Client: What are we starting from?

Consultant: The target is a thioredoxin family protein from Cyanophyceae: MVLSVSERTFTKEVLESQVPVLVNFEAPWCGLCHIIKPLLLQFKSQCGEEIKLVEVNADDNFKLSTTYRLKTLPTLLLIQNGIVRKRLEGFRGREDFFAALSEIKDSYTNLPRTYNSTERRLKATTL

The binder is a nanobody: EVQLVESGGGVVQPGGSLRLSCVASRITVSNKLMAWYRQTPGNQRDWLATIENDDDTYYADSVKGRFTVSRDNAKNTVYLQMNSLRPEDTALYYCRDNFGKYWGQGTLVTVSS

This is the structural model for those sequences.
């Protein structure tokens, strides 16, 4: 199950999390959001101990949608120590969504990777 | 102005079939992710089916095996073939692209015994 997070719980569940949080912004009207759900469940089963996966309904959480300037859905934000480390958006289909999840999984699922990812870091917006 | 026009709705007996059409103007349906939804009075729109830009298709459990989404790029049209219709399929049906500012007016399907 993917934890649903709202404006009321976002600080506790995301910004104050002790592990990196992958935030999937979605909405009921988003056709791609419906078909990538199995990929999110697979991701959680593979690395839910190293990366916390949460879901935010962009329609019900307007302040979050505005704060993070959502333009397309789904949008993935990887947030670590309250800072947006990666922003992945503009997905055209399941294949490029799967590739984005796979990249995150490869970067964060191995315990010996404490030194990792300095060469591939995306500059993230903290807003 | 951009329009999505749903058609093909009507009254049908249980067990019957209908094919809905979604014709787009000013946008193309080719290489776009398109989806079908339905809505009953007083409820939110329910997702039914998605066709990806490469024509892979996905369905909600409630319609899997009975409904088929398809696309004809030459006619700029997305279809929903609905078979084995049930009274609970009675609803207003909509199509939409994934990034969607664009809803049509919908097409009404009534399944009555």
């Amino acid at each position: 199950m993917v934890l649903s997070v709202s404006e009321r719980t976002f600080t506790k569940e995301v910004l104050e999390s002790q592990v990196p949080v992958l935030v999937n912004f979605e909405a009921p009207w988003c056709g791609l959001c419906h078909i990538i759900k199995p990929l999110l469940l697979q991701f959680k089963s593979q690395c839910g101990e190293e990366i916390k996966l949460v879901e935010v309904n962009a329609d019900d959480n307007f302040k979050l949608s505005t704060t993070y300037r959502l333009k397309t859905l789904p949008t993935l934000l990887l947030i670590q120590n309250g800072i947006v480390r990666k922003r992945l958006e503009g997905f055209r289909g399941r294949e490029d969504f799967f590739a984005a999840l796979s990249e995150i999984k490869d970067s964060y699922t191995n315990l010996p990777r404490t030194y990792n990812s300095t060469e591939r870091r995306l500059k993230a917006t903290t807003l | 102005e951009v329009q999505l026009v749903e058609s093909g709705g009507g009254v049908v007996q249980p067990g019957g079939s209908l094919r809905l059409s979604c014709v787009a103007s000013r946008i193309t349906v080719s290489n776009k992710l398109m989806a079908w939804y339905r809505q009953t009075p007083g409820n939110q729109r329910d997702w039914l089916a998605t066709i990806e830009n490469d024509d892979d298709t996905y369905y909600a459990d409630s319609v899997k095996g009975r409904f088929t989404v398809s696309r004809d790029n030459a006619k700029n049209t997305v279809y929903l073939q609905m078979n084995s219709l049930r009274p609970e399929d009675t609803a207003l049906y909509y199509c939409r692209d994934n990034f969607g500012k664009y809803w049509g007016q919908g097409t009404l399907v009534t399944v009555s015994s």

Numbering runs sequentially along each chain, with no antibody scheme. All structures and effects on binding here are computed predictions, not measurements.

Client: How does the nanobody sit?

Consultant: It covers the target's stretch from W29 to I35. Its framework residues Y37 and W103, with R96 of CDR3, lie against target W29, while its W47 meets target H34 and I35. CDR1 touches target G31 and L32, CDR2 reaches I35 and R94, and CDR3 extends to T72 and L73.

Client: Take E52M, in CDR2. Binder E52 rests against target I35 and hydrogen-bonds to the backbone of R94.

Consultant: The calculation strongly disfavors it and finds no reliable pose. Methionine could cover I35, but it lacks the carboxylate that probably anchors this loop.

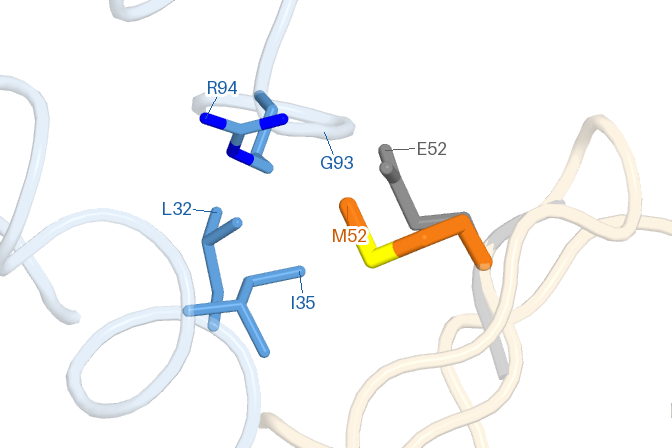
E52M overlaid on the earlier pose near target L32, I35, G93 and R94, with the old side chain gray, the new one orange and target residues blue. In every panel, a dashed line is a polar contact in that particular model; some don't hold up in repeat predictions, and the text doesn't count them.

Client: What about T50Y? Binder T50 hydrogen-bonds to target G31's backbone and touches I35.

Consultant: This candidate is heavily disfavored, and its placement is uncertain. Tyrosine keeps a hydroxyl, but on a long ring that probably cannot fit where threonine does.

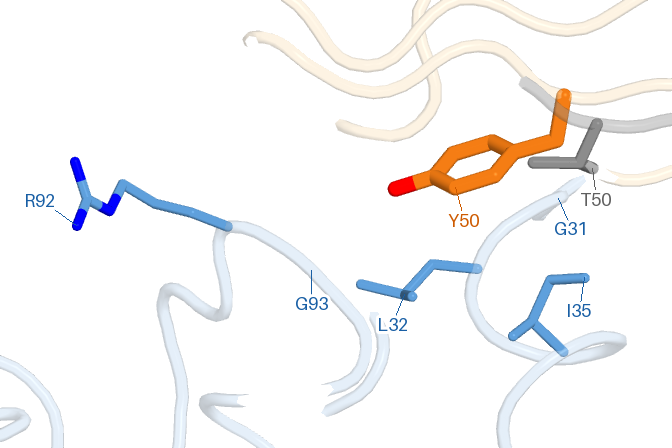
T50Y beside target G31, L32, I35, R92 and G93.

Client: And N98I, in CDR3? Binder N98 hydrogen-bonds to the target backbone at G31, L32 and L73.

Consultant: Strongly disfavored, with no dependable binding mode. Asparagine's amide both donates and accepts hydrogen bonds. Isoleucine does neither, so it would leave those backbone groups unpartnered.

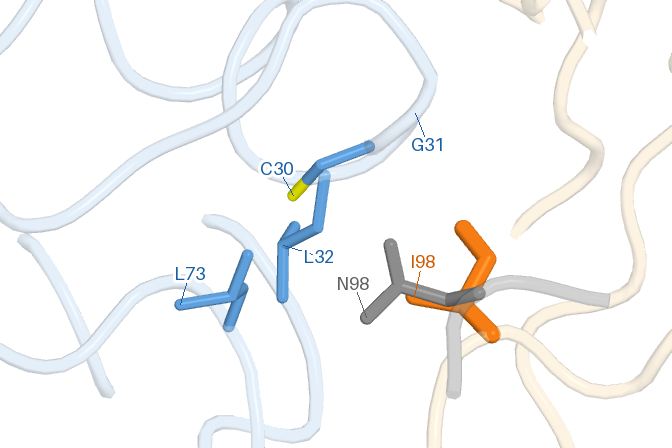
N98I beside target C30, G31, L32 and L73.

Client: Suppose that same backbone-bonding asparagine becomes tryptophan, N98W?

Consultant: Again the calculation comes down hard against it and cannot settle on a complex. The indole has a donor, but is likely too bulky to reproduce the amide's geometry.

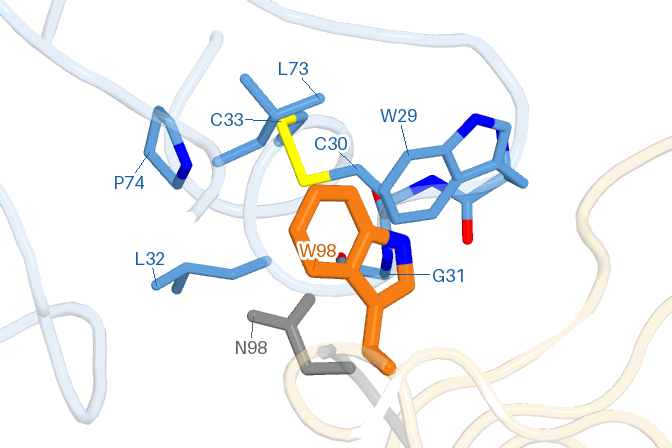
N98W overlaid on the earlier pose near target W29, G31, L32 and L73.

Client: How does E52G fare, removing the side chain that meets target I35 and R94?

Consultant: It is disfavored by a wide margin, and no clear pose emerges. Glycine cannot crowd anything, which suggests that the glutamate makes a real contribution.

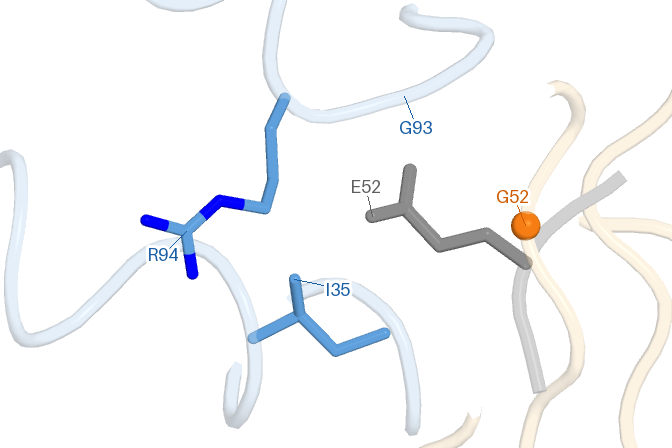
E52G beside target I35, G93 and R94.

Client: Next is Y58P. Binder Y58 lies against target I35 and R94.

Consultant: The swap is sharply disfavored, leaving the docking unresolved. Proline gives up the broad aromatic surface and may also distort the binder's strand; either could be responsible.

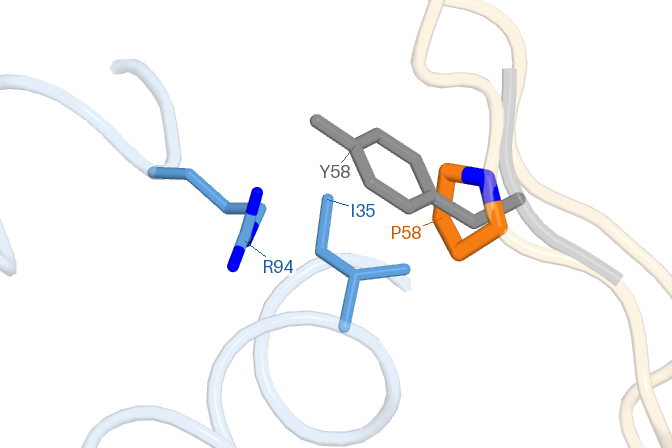
Y58P overlaid on the earlier pose near target I35 and R94.

Client: What of T50L, replacing the threonine that meets target G31 and I35?

Consultant: Strongly disfavored, without a trustworthy pose. Leucine might seem a good partner for I35, but it adds bulk and has no hydroxyl to offer G31.

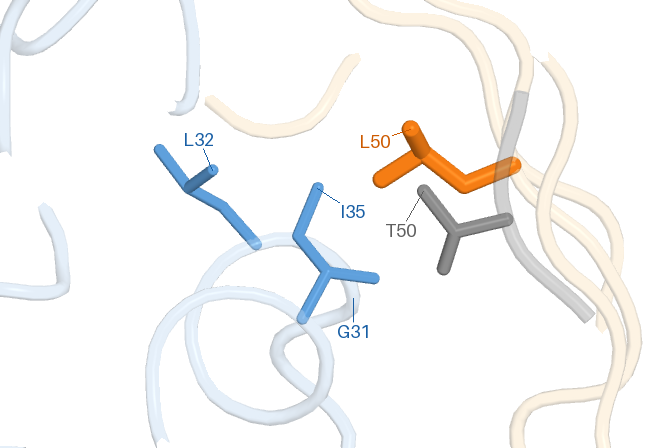
T50L beside target G31, L32 and I35.

Client: And L33V together with T50I? Binder L33 touches target G31 and L32, and T50 again holds G31 and I35.

Consultant: The pair is heavily disfavored, and the model cannot place the binder with confidence. Isoleucine keeps threonine's branching but loses its hydroxyl. That fits the other swaps at 50, though the valine's share cannot be separated.

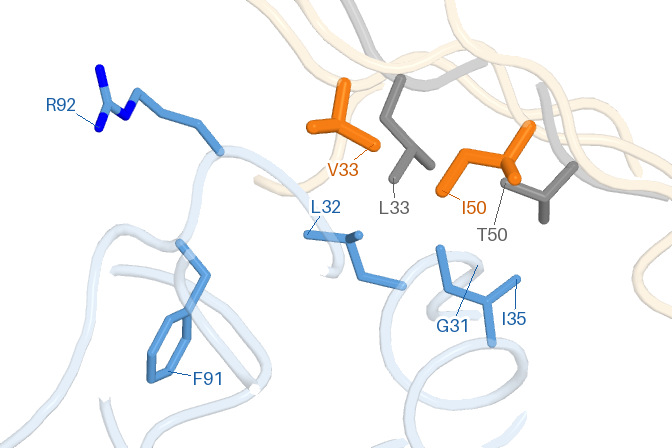
L33V and T50I beside target G31, L32, I35, F91 and R92.

Client: What does L33F do alone, at that contact with target G31 and L32?

Consultant: The calculation disfavors it strongly and gives no firm arrangement. Both residues are hydrophobic, so the rigid ring's size or shape is the likely trouble.

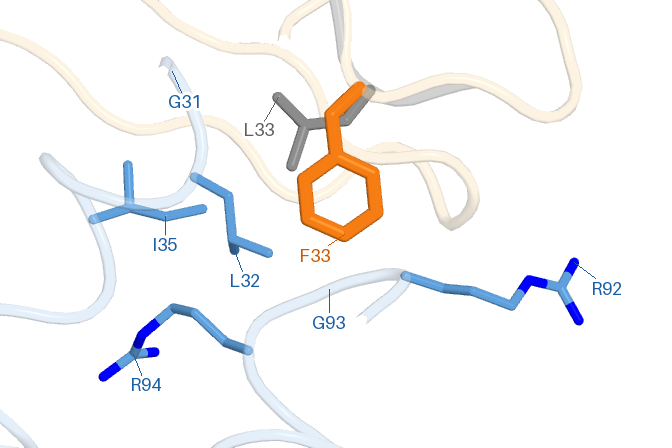
L33F overlaid on the earlier pose near target G31, L32, I35 and R92.

Client: How about E52A, putting a methyl where glutamate reaches target I35 and R94?

Consultant: This too is greatly disfavored, with no credible pose. Alanine restrains the backbone more than glycine, so added flexibility is unlikely to be the whole explanation for E52G. The missing carboxylate is the common thread.

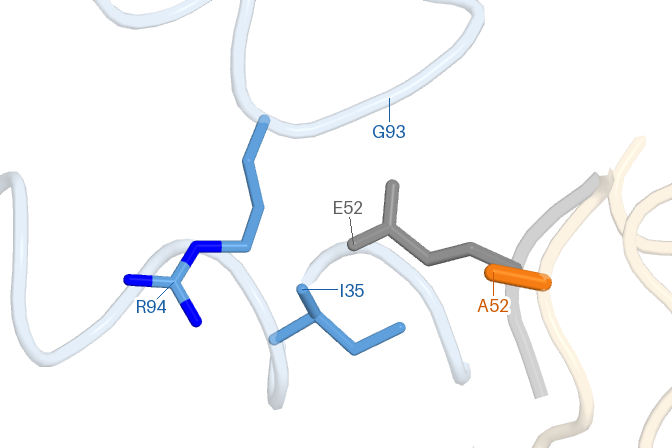
E52A beside target I35, G93 and R94.

Client: Consider F99Y, in CDR3. Binder F99 rests against target T72.

Consultant: The calculation favors it, and it becomes the current lead. Y99 keeps the T72 contact and hydrogen-bonds to target F91's backbone. The added hydroxyl plausibly explains the gain, supplying a polar link without sacrificing the ring.

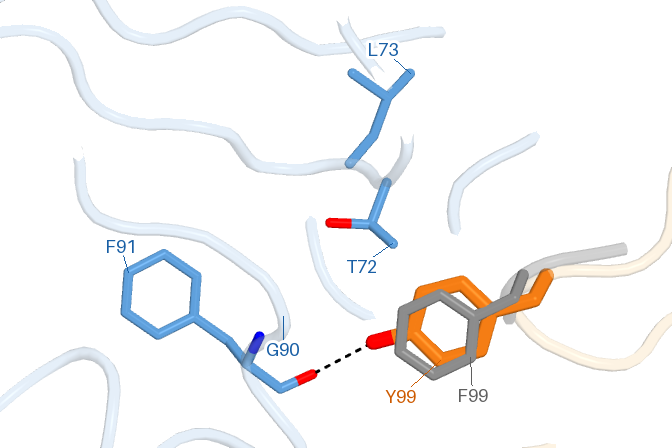
F99Y beside target T72, L73, G90 and F91.

Client: On that lead, what about E52D, shortening the acid that meets target I35 and R94?

Consultant: It is strongly disfavored, and the pose becomes uncertain. Charge alone is evidently not enough. Aspartate is one methylene shorter and probably cannot reach the R94 backbone.

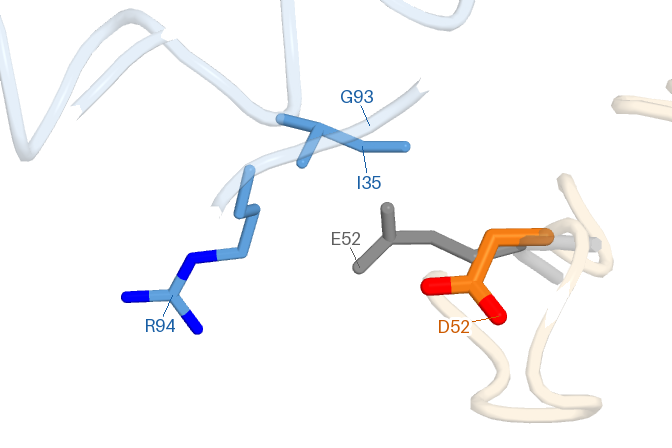
E52D beside target I35, G93 and R94.

Client: And N98P with Y99F? Binder N98 bonds to the backbone of target G31, L32 and L73, while Y99 meets T72 and F91.

Consultant: Together they are heavily disfavored, yielding no convincing complex. Y99F merely restores the starting residue, which supports a pose, so proline is the likelier cause. It removes the side-chain amide and constrains the loop.

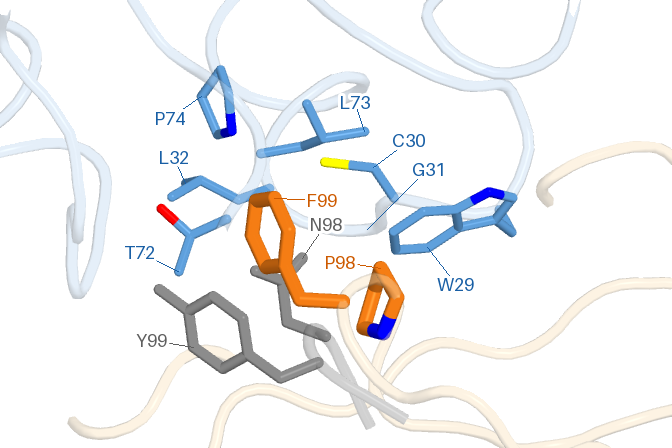
N98P and Y99F overlaid on the earlier pose near target G31, L32, T72 and L73.

Client: What happens with N53G? Binder N53, in CDR2, only grazes target R92.

Consultant: This candidate is favored and takes over as the current lead, keeping Y99. G53 has no consistent target contact, so contacts do not explain the gain. Glycine may let the loop turn more easily beside binder E52.

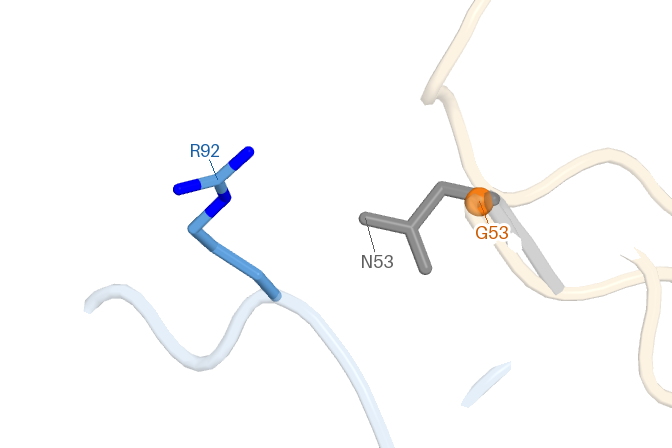
N53G beside target R92.

Client: And G100H? Binder G100 has just a glancing contact with target W29.

Consultant: Favored by the calculation, so H100 joins the current lead. The histidine itself hardly meets W29. Elsewhere, binder Y37 gains a hydrogen bond to target P28's backbone and binder K101 settles against W29, while Y99 loses its contacts with target T72 and F91. The benefit looks indirect, perhaps a rearrangement of CDR3.

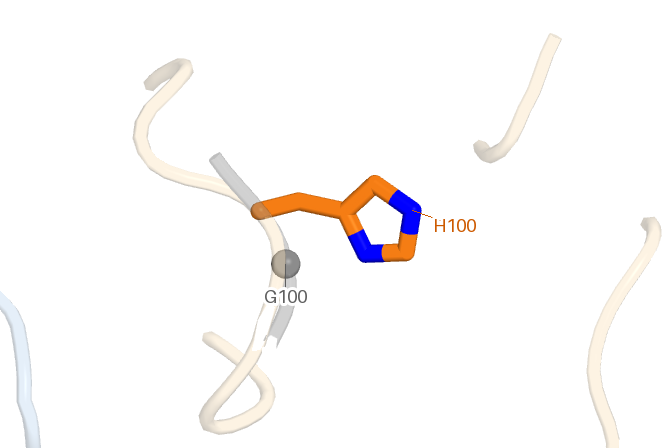
G100H, with no target residue close enough to be drawn.

Client: What about L33I with R96I? Binder L33 touches target G31 and L32, and R96 lies against W29.

Consultant: The calculation favors the pair, and both enter the current lead. I33 contacts target L32 and R92, and I96 stays against W29. Binder Y37 now also touches target P28 and hydrogen-bonds to H34, while T50 fits against G31. Compact hydrophobic side chains may let the surfaces close more snugly, but neither swap can be credited alone.

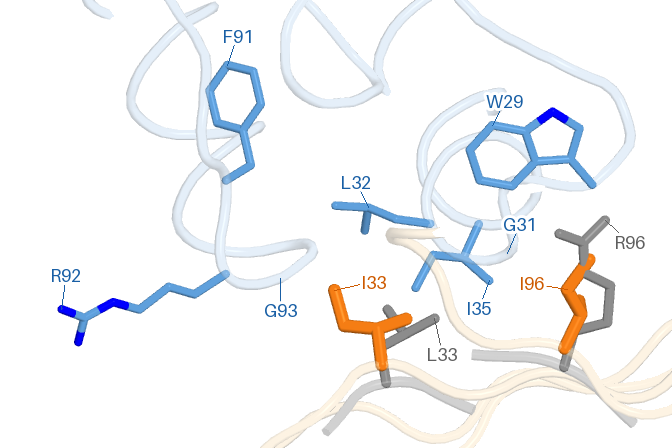
L33I and R96I beside target W29, G31, L32 and R92.

Client: And N98T with Y99L? Binder N98 still bonds to the backbone of target G31, L32 and L73, while Y99 now only brushes W29.

Consultant: That combination is strongly disfavored, so the current lead stands. T98 touches target G31 without the backbone hydrogen bonds, and L99 rests against T72. Losing the amide is the likely cause, as in the other swaps at 98, although leucine may contribute.

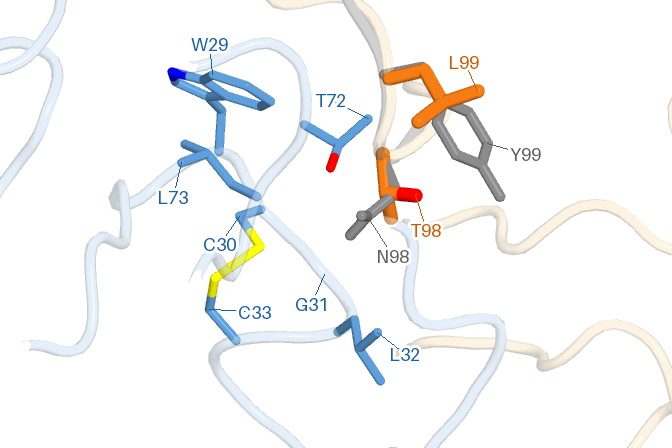
N98T and Y99L beside target W29, G31, L32, T72 and L73.

Client: Which design comes out best overall?

Consultant: The one carrying L33I, N53G, R96I, F99Y and G100H. The calculation strongly favors it over the start and predicts its interface with confidence. Its sequence is: EVQLVESGGGVVQPGGSLRLSCVASRITVSNKIMAWYRQTPGNQRDWLATIEGDDDTYYADSVKGRFTVSRDNAKNTVYLQMNSLRPEDTALYYCIDNYHKYWGQGTLVTVSS

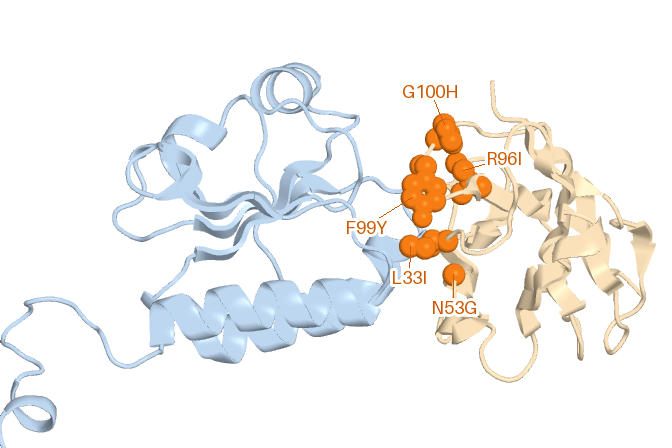
The final complex, with the target pale blue, the binder pale orange and side chains that differ from the start as orange spheres.

Client: So what does this target want from a binder?

Consultant: The predictions favor precisely sized polar side chains facing its exposed backbone. On the binder, that means asparagine at 98 for target G31, L32 and L73, threonine at 50 for G31, and glutamate at 52 for R94.

Around those, they favor nonpolar cover. Target W29 is surrounded by binder Y37, I96, K101 and W103, with K101 also forming a salt bridge to target D59. Target I35 is covered chiefly by binder W47 and Y58, and L32 by an aliphatic residue at 33. Binder Y37, W47, K101 and W103 are never varied, so their importance is inferred from contacts alone.

The room for improvement appears to lie at the edges, with binder G53, Y99 and H100, though none has a steady target contact in the final model. The predictions argue against phenylalanine at 33, proline at 58, and replacing the polar residues at 50, 52 or 98, even by a relative as close as aspartate for glutamate.